Mutating an antibody Fv against biotin carboxyl carrier protein

The target was the biotin carboxyl carrier protein of bacterial acetyl-CoA carboxylase: MSTRTDNLLPVEAVEQLCDLMEERGLAEVEISQGEMSIRIRRAIDATVSAPLLNQSPVDAPTSEHATGDPSEMATGDDVIASPMPGMFYRSAFPEDPPFVQVGETISVGDTICLIEAMKIFNEVQVEFSCQIVEVLVDNVTAVEFGQPLFQVKRI

The starting Fv, numbered sequentially along each chain, was: VH: EVQLLESGPELVRLGASVKVSCKASGYTFTDHFMYWVKQSHGKSLEWIGYIYPGNGHASYNQKFKGKATLTVDKSSSTAFMHLNSLTSEDSAVYYCARHSYDAPTDSITMYWGQGTSVTVSS VL: DIVMTQAAPSVPVTPGESVSISCRSSKSLVMSRGRILLYWFLQRPGQSPQLLIYRNSNRVSGVPDRFSGSGSGTAFTLRISKVEAEDVGVYYCMQGLLMTATFGGGTKLDVK

Modelled complex:
Amino acid sequence: MSTRTDNLLPVEAVEQLCDLMEERGLAEVEISQGEMSIRIRRAIDATVSAPLLNQSPVDAPTSEHATGDPSEMATGDDVIASPMPGMFYRSAFPEDPPFVQVGETISVGDTICLIEAMKIFNEVQVEFSCQIVEVLVDNVTAVEFGQPLFQVKRI
Amino acid sequence: EVQLLESGPELVRLGASVKVSCKASGYTFTDHFMYWVKQSHGKSLEWIGYIYPGNGHASYNQKFKGKATLTVDKSSSTAFMHLNSLTSEDSAVYYCARHSYDAPTDSITMYWGQGTSVTVSS
Amino acid sequence: DIVMTQAAPSVPVTPGESVSISCRSSKSLVMSRGRILLYWFLQRPGQSPQLLIYRNSNRVSGVPDRFSGSGSGTAFTLRISKVEAEDVGVYYCMQGLLMTATFGGGTKLDVK
């Protein structure tokens, strides 16, 4: 007498976990049933705001009331952080010129780098105009969620 | 001065594996991507993937995932492409290539190996 | 997946004439700040491919100025003015968007 009529569970379990992840907004789920363990992780959307962790702690609208209006000191020392773990790339195609170089000014919506995650290349786009002060990570280097990638100066 | 020398022609059986080599010289091997390109007889070029020898990170065209594996040997400045479970569709010329950007001149060059013919026979 | 199409498999030309080779992409190849990730290659008979044009309009060093690339968005043209006998071969366009690459089917330049 067979008591293992549940041999089809892996497929159904994966579908159920995906539904649960959507319902609850979970990034990763792991479940064990008997000898079987299933782990599912959501792909990270490339449109996730890059500066989330260093969400320029909102001193971005800081004082421009200074009477001497010096060429705005970069008081925030803002960083653009990785929106996901993955492999960092500075260019659109291997060995191509980087998207951005130190000293360049870039505008909202401009691409500054790619992050390869789960075999998908995700564009990281800026949400504010800024000048690139320093590139903090070498090309083709693994990065983590929230890792500083660029030091910038808001404009 | 930059040279990419590929291994010689291969005649292999259906279902077997083959490993094509690409020996690099004239530059710092670990600092530049190495690409692989397939050209079936009478057909266009197909991008297989690339590898960064400095850390061994490889990325593949989805079509070639599970078919091709890219590796390097830093000590010999040699890139390798391994093809498994060969079928007649794998018969082609395989090129290694290197893309180079020179920031001072804002210019790009590309260097190619001579091509390795792989013939899969029954 | 980005599909690159070269509608003409072959173009006949007489030496001294000018010719244009067309290429279309299924998706815009324009990235931020106007960067166009379109490349042109020549493969002469019995030889490895060689890069002629990078990022749509930039000639590789040593490529004669009779070769020029133009276009934007999804439609691109390689022009060869005053074609010479050594220009014979197959011309491929390629897209290089997002660390990927796709070649067109090729256009043979048939120099008579």
């Amino acid at each position: 007498m067979s008591t293992r009529t549940d041999n089809l569970l892996p497929v159904e379990a994966v579908e159920q976990l995906c539904d649960l992840m959507e319902e609850r907004g979970l990034a990763e789920v792991e479940i064990s049933q008997g000898e079987m363990s299933i782990r599912i992780r959501r792909a990270i959307d490339a449109t996730v705001s890059a500066p989330l962790l260093n969400q320029s702690p909102v001193d971005a609208p800081t004082s421009e009331h200074a009477t001497g209006d010096p060429s705005e000191m970069a008081t925030g020392d803002d960083v653009i952080a990785s929106p996901m773990p993955g492999m960092f790339y500075r260019s659109a195609f291997p060995e191509d010129p980087p998207f951005v170089q130190v000293g360049e000014t870039i505008s909202v919506g401009d691409t500054i780098c790619l992050i390869e995650a789960m075999k998908i290349f995700n564009e990281v786009q800026v949400e504010f105009s800024c000048q690139i002060v320093e590139v903090l990570v070498d090309n083709v280097t693994a990065v983590e969620f929230g890792q500083p990638l660029f030091q910038v100066k808001r404009i | 001065e930059v040279q990419l020398l590929e291994s010689g022609p291969e005649l292999v059986r259906l279902g077997a594996s083959v490993k094509v080599s690409c020996k690099a010289s004239g530059y710092t091997f670990t600092d530049h991507f190495m690409y692989w390109v397939k050209q079936s007889h009478g057909k266009s070029l197909e991008w297989i993937g690339y590898i960064y020898p400095g850390n061994g990170h490889a990325s593949y065209n989805q079509k070639f995932k599970g078919k091709a594996t890219l590796t390097v040997d830093k000590s010999s400045s040699t890139a390798f492409m391994h093809l498994n479970s060969l079928t007649s569709e794998d018969s082609a010329v395989y090129y290694c290539a290197r893309h180079s950007y020179d920031a001072p001149t804002d210019s790009i060059t590309m260097y190619w190996g001579q091509g390795t013919s792989v013939t899969v026979s029954s | 997946d980005i599909v690159m199409t070269q509608a003409a498999p072959s173009v006949p030309v007489t030496p001294g004439e000018s010719v244009s080779i067309s290429c279309r992409s299924s998706k815009s190849l324009v990235m931020s700040r106007g960067r166009i990730l379109l490349y042109w290659f020549l493969q002469r008979p019995g030889q490895s491919p060689q890069l002629l044009i990078y990022r749509n309009s930039n000639r590789v060093s040593g490529v004669p100025d009779r070769f020029s690339g133009s276009g934007s968005g999804t439609a691109f043209t390689l022009r060869i003015s005053k074609v010479e006998a050594e220009d014979v071969g197959v011309y491929y366009c390629m897209q290089g968007l997002l660390m990927t690459a796709t070649f067109g089917g090729g256009t043979k330049l048939d120099v008579k």

Every effect below came from comparing predicted interfaces, so structures and outcomes alike were computed rather than measured.

1. The heavy H99T + light Y39K candidate had a higher predicted affinity than the starting Fv. In CDR-H3, heavy H99 had rested against target F93 and E95 and hydrogen-bonded to the backbone of target P94, whereas the smaller threonine kept only the E95 contact. In CDR-L1, the hydrogen bond from light Y39 to target D96 became a salt bridge from lysine. Pairing that aspartate with a positive charge plausibly outweighed the lost histidine contacts, but the mutations arrived together, so neither could take the credit alone. Both were carried forward as the running best.

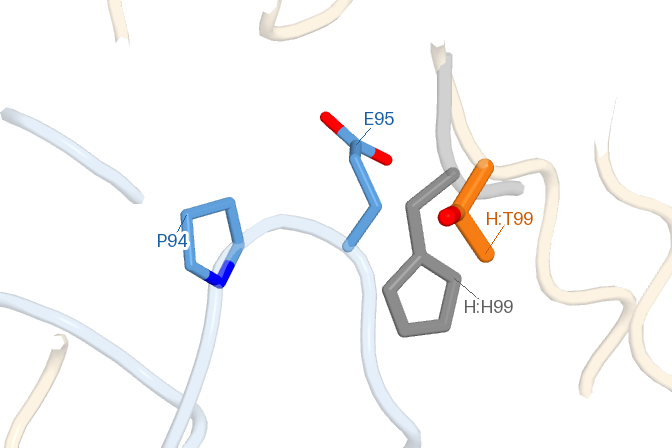
Heavy H99T beside target P94 and E95, with the old binder laid onto the new pose, the old side chain in gray, the new one in orange and target residues in blue. The close-ups each come from a single predicted structure, whose polar contacts are dashed; a bond that most other predictions lack is treated as absent in the text.

2. The running best was altered by heavy N55A + light K39N, and its modelled grip on the target loosened sharply. Heavy N55 in CDR-H2 had hydrogen-bonded to the backbone of target V140, which alanine, lacking a polar side chain, only grazed. At light 39, the shorter, neutral asparagine gave up the salt bridge to target D96 and found no stable partner. Either loss, or both, could have caused the drop, and the pair was discarded.

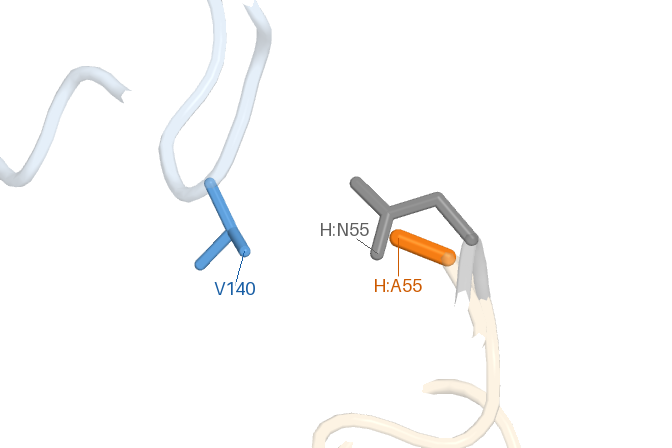
Heavy N55A beside target V140.

3. When light T100V was introduced into the running best, predicted binding was left essentially unchanged. This CDR-L3 position only brushed target F93, whether it held threonine or valine. The two side chains are similar in shape, and exchanging a hydroxyl for a methyl probably mattered little at the fringe of the interface. Threonine stayed.

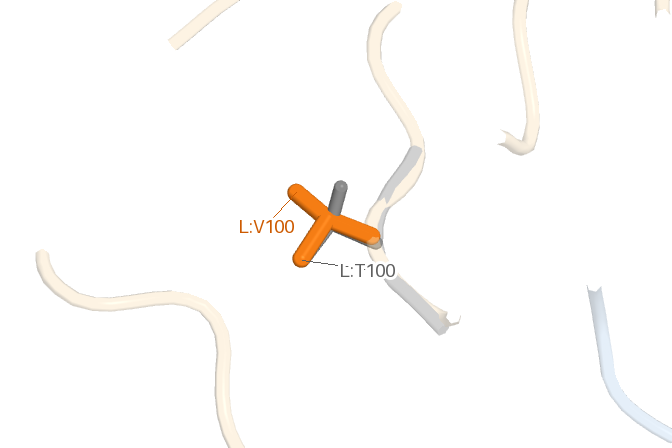
Light T100V, with the old binder laid onto the new pose and no target residue near enough to be drawn.

4. The light K39R candidate's computed affinity was about the same as that of the running best. Arginine preserved the salt bridge to target D96 and also leaned against target F93, while elsewhere heavy Y101 lost a hydrogen bond to target Q101. The tie suggested that either positive side chain could serve opposite the aspartate, with no net benefit from arginine's longer reach. Lysine was retained.

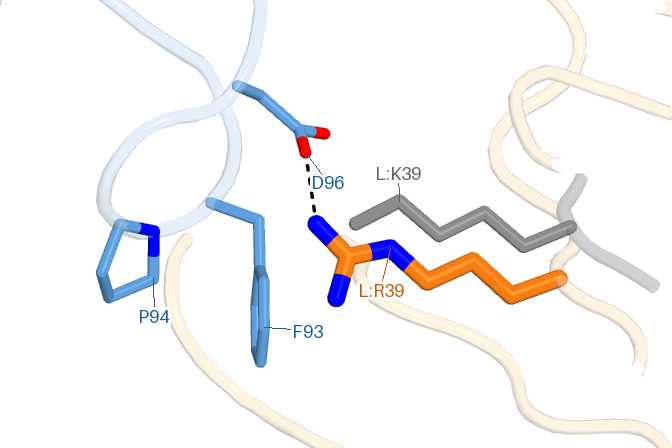
Light K39R with target F93, P94 and D96.

5. The Fv was given light M99W, which loosened its predicted hold on the target. This CDR-L3 methionine had nestled among target Y89, A92, F93, P94, L114 and F121, with its backbone hydrogen-bonded to that of A92. Tryptophan kept most of this and added hydrogen bonds to the target backbone at S91 and A92, but it lost L114, and heavy F33 lost touch with target Y89. A flexible methionine probably fitted this hydrophobic patch better than a bulky, rigid indole, whatever the added hydrogen bonds offered. The mutation was dropped.

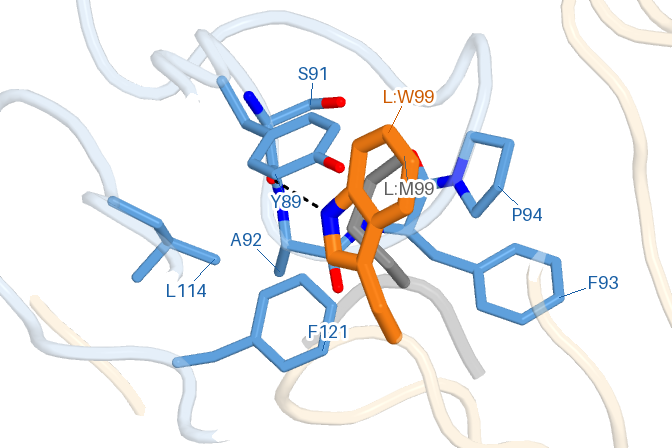
Light M99W among target Y89, S91, A92, F93, P94, L114 and F121.

6. With light R35K placed in the running best, modelled binding hardly moved. The CDR-L1 arginine had hydrogen-bonded to the backbone of target P98 and F99 and formed a salt bridge with target E104, while lysine made no lasting contact. The contacts alone did not explain the tie. One possibility was that these polar interactions gained little over interactions with water. Arginine remained in place.

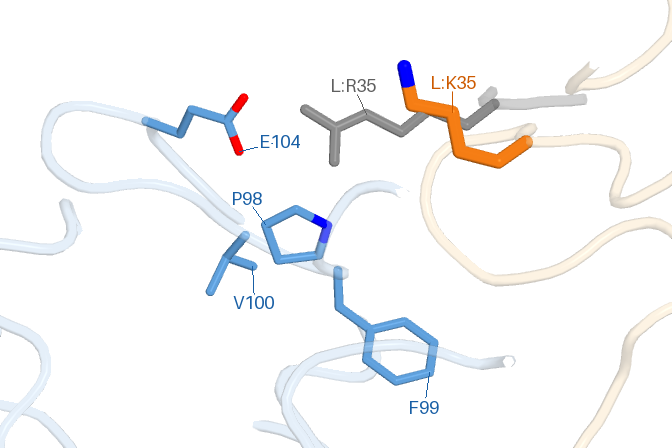
Light R35K with target P98, F99, V100 and E104.

7. For the light M31H candidate, predicted affinity was higher than that of the running best. Methionine in CDR-L1 had lain against target F99, T111 and E123. Histidine stayed against F99 and T111 and turned the E123 contact into a hydrogen bond. Its ring offers both a flat face and a hydrogen-bond donor, which likely suited a site that mixed aromatic and acidic groups. In CDR-L3, light L97 took over a side-chain contact with target A92 from light M99, and light L98 reached target F121. This candidate became the running best.

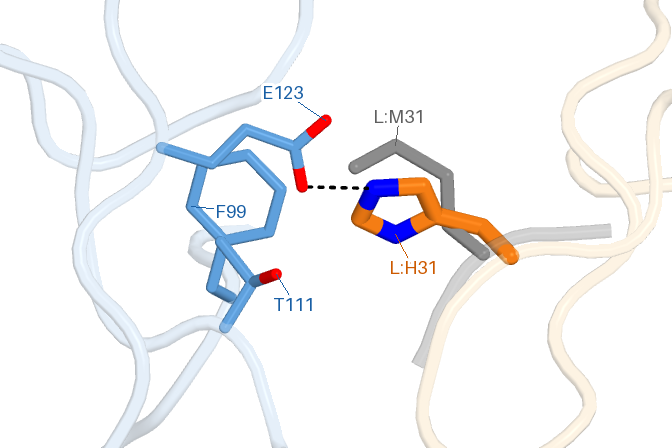
Light M31H with target F99, T111 and E123, the old binder superimposed on the new pose.

8. The running best was changed by heavy Y35Q, and its computed grip tightened. The CDR-H1 tyrosine had touched target P94, whereas glutamine lay against both F93 and P94. No new hydrogen bond appeared, so the likelier explanation was shape: a slimmer, more flexible side chain may have let this target loop settle more comfortably. Elsewhere, light L98 gained contact with target E123, while heavy W47 eased away from target P94 and light L97 from target A92. The mutation was carried forward.

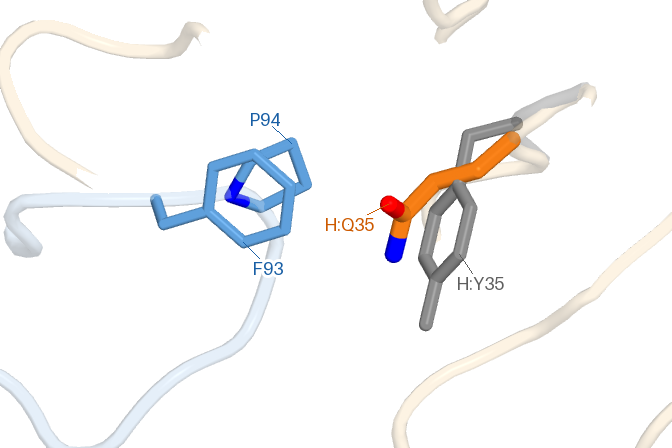
Heavy Y35Q beside target F93 and P94.

9. When heavy Y50R + heavy I108V went into the running best, predicted binding weakened. In CDR-H2, arginine reproduced the tyrosine's hydrogen bond to target Y89 and its contacts with Y89 and P94. In CDR-H3, isoleucine had spanned target D96 and P97, but the shorter valine reached only P97. Light M99 also lost target L114. The cost may have come from placing a charge against a largely nonpolar surface, from thinner packing, or from both. Neither mutation was kept.

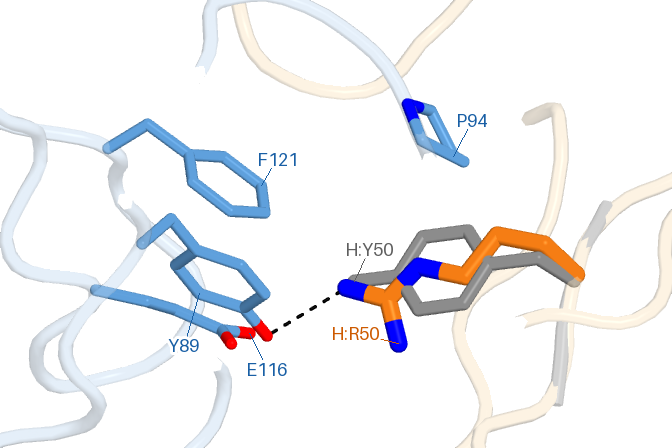
Heavy Y50R with target Y89, P94, E116 and F121, the old binder laid onto the new pose.

10. The light L97F candidate's expected affinity roughly matched that of the running best. Leucine in CDR-L3 had only skimmed target A92, while phenylalanine pressed against A92, F99 and E123. Its neighbour, light L98, gave up target E123 and picked up L114. The larger ring may have mostly redistributed the local packing without improving the overall fit. Leucine stayed.

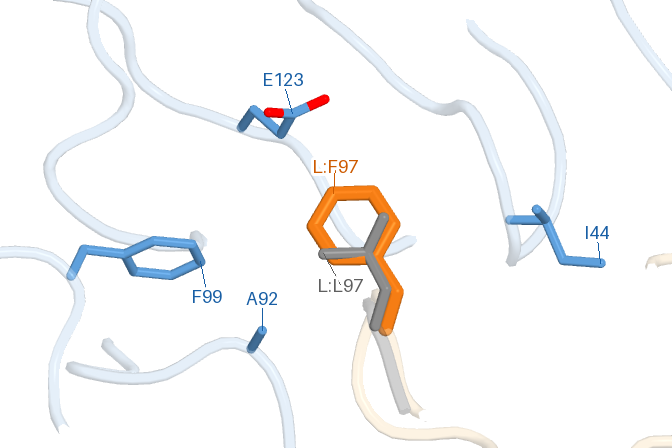
Light L97F with target I44, A92, F99 and E123, the old binder superimposed on the new pose.

11. The Fv was altered by light Y54D, and its modelled hold stayed much as it was. This framework tyrosine had made only glancing contact with target P97. Aspartate put a negative charge near target D96, and light R35 shifted its hydrogen bonding from the backbone of target F99 to that of P97 and P98. Water may have screened the repulsion at this peripheral position. The mutation was not adopted.

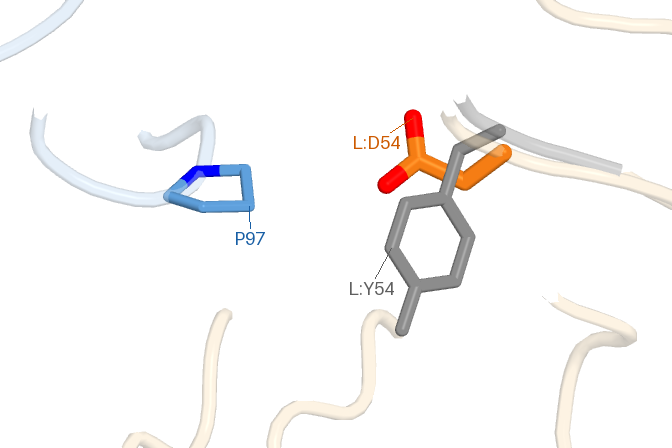
Light Y54D beside target P97.

12. Introducing light S32L + light L98I into the running best weakened computed binding. Light S32 in CDR-L1 had touched target D110 and hydrogen-bonded to the backbone of target T111. Leucine kept D110 and added target F99, but had no hydroxyl to make that bond. At light 98, isoleucine preserved the backbone pairing with target A92 and the E123 contact, while trading F121 for L114. The lost serine bond was a reasonable suspect, although a poor fit of the beta-branched isoleucine could not be excluded. Both mutations were left behind.

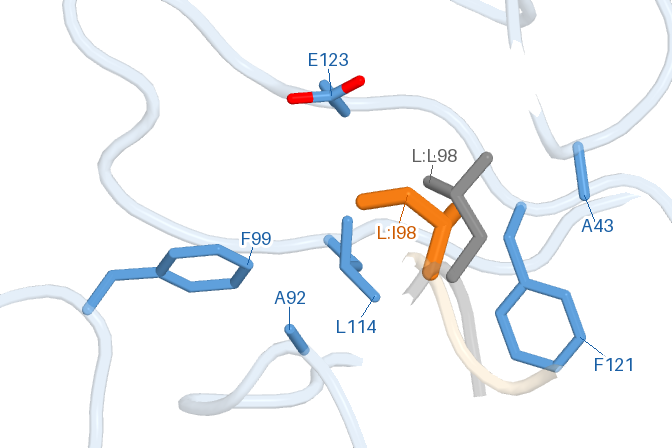
Light L98I with target A43, A92, F99, L114, F121 and E123, the old binder laid onto the new pose.

13. The light L98D candidate came out about level with the running best in predicted affinity. Aspartate lost the leucine's contacts with target F121 and E123 and brought a like charge close to E123, yet the main-chain hydrogen bond to target A92 survived. This position therefore seemed to contribute mainly through its backbone. That pointed further toward light S32L as the trouble in the previous candidate, without proving it. Leucine was retained.

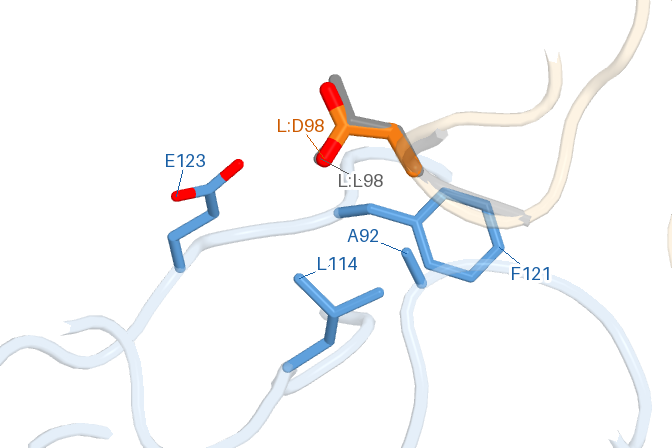
Light L98D with target A92, L114, F121 and E123.

14. The running best received heavy H57E, which left its predicted grip about the same. The CDR-H2 histidine had sat against target M87 and hydrogen-bonded to target Y89 and E116. Glutamate lost those bonds and approached the like charge of E116, but it kept M87 and gained target V140. The added packing may have offset the polar losses, though the contacts gave no firm explanation. Histidine stayed.

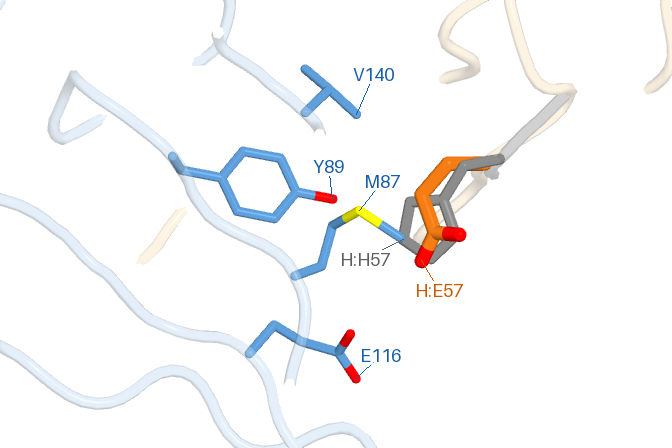
Heavy H57E with target M87, Y89, E116 and V140.

The best design overall was candidate 8, carrying heavy Y35Q + heavy H99T + light M31H + light Y39K. Its interface was modelled with confidence, and it was predicted to bind far better than the starting Fv.

Its sequence was: VH: EVQLLESGPELVRLGASVKVSCKASGYTFTDHFMQWVKQSHGKSLEWIGYIYPGNGHASYNQKFKGKATLTVDKSSSTAFMHLNSLTSEDSAVYYCARTSYDAPTDSITMYWGQGTSVTVSS VL: DIVMTQAAPSVPVTPGESVSISCRSSKSLVHSRGRILLKWFLQRPGQSPQLLIYRNSNRVSGVPDRFSGSGSGTAFTLRISKVEAEDVGVYYCMQGLLMTATFGGGTKLDVK

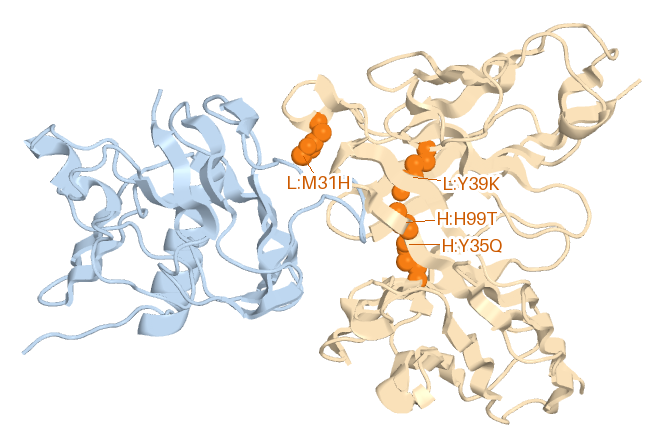
The whole final complex, with the target in pale blue, the binder in pale orange and the side chains that differ from the start as orange spheres.

The predictions favored a binder that closely surrounded the target loop from A92 to F99. Heavy F33, Q35, W47 and Y50, together with light M94, M99 and A101, enclosed target F93 and P94. Flexible side chains of moderate size did better there than the aromatics they were compared with: glutamine over tyrosine at heavy 35, and methionine over tryptophan at light 99. The backbones of light 98 and 99 held target A92.

Around that core, the models favored polar partners for the target's acidic residues. These included histidine at light 31 for target E123 and lysine or arginine at light 39 for target D96, although the gain from lysine was seen only alongside threonine at heavy 99. In the final model, heavy H32 and R98 engaged target E95, and light R33 paired with target E104. Small hydrogen-bonding residues at heavy 55 and light 32, which reached the target backbone at V140 and T111 respectively, also looked worth keeping, on the evidence of paired mutations.

The changes to avoid, by these predictions, were tryptophan at light 99, the combinations that removed those backbone bonds or the D96 salt bridge, and arginine at heavy 50 together with valine at heavy 108. The single substitutions tried at heavy 57 and light 35, 54, 97, 98 and 100 made little computed difference, so a close fit around the central loop and well-matched polar partners appeared to matter more than simply adding contacts.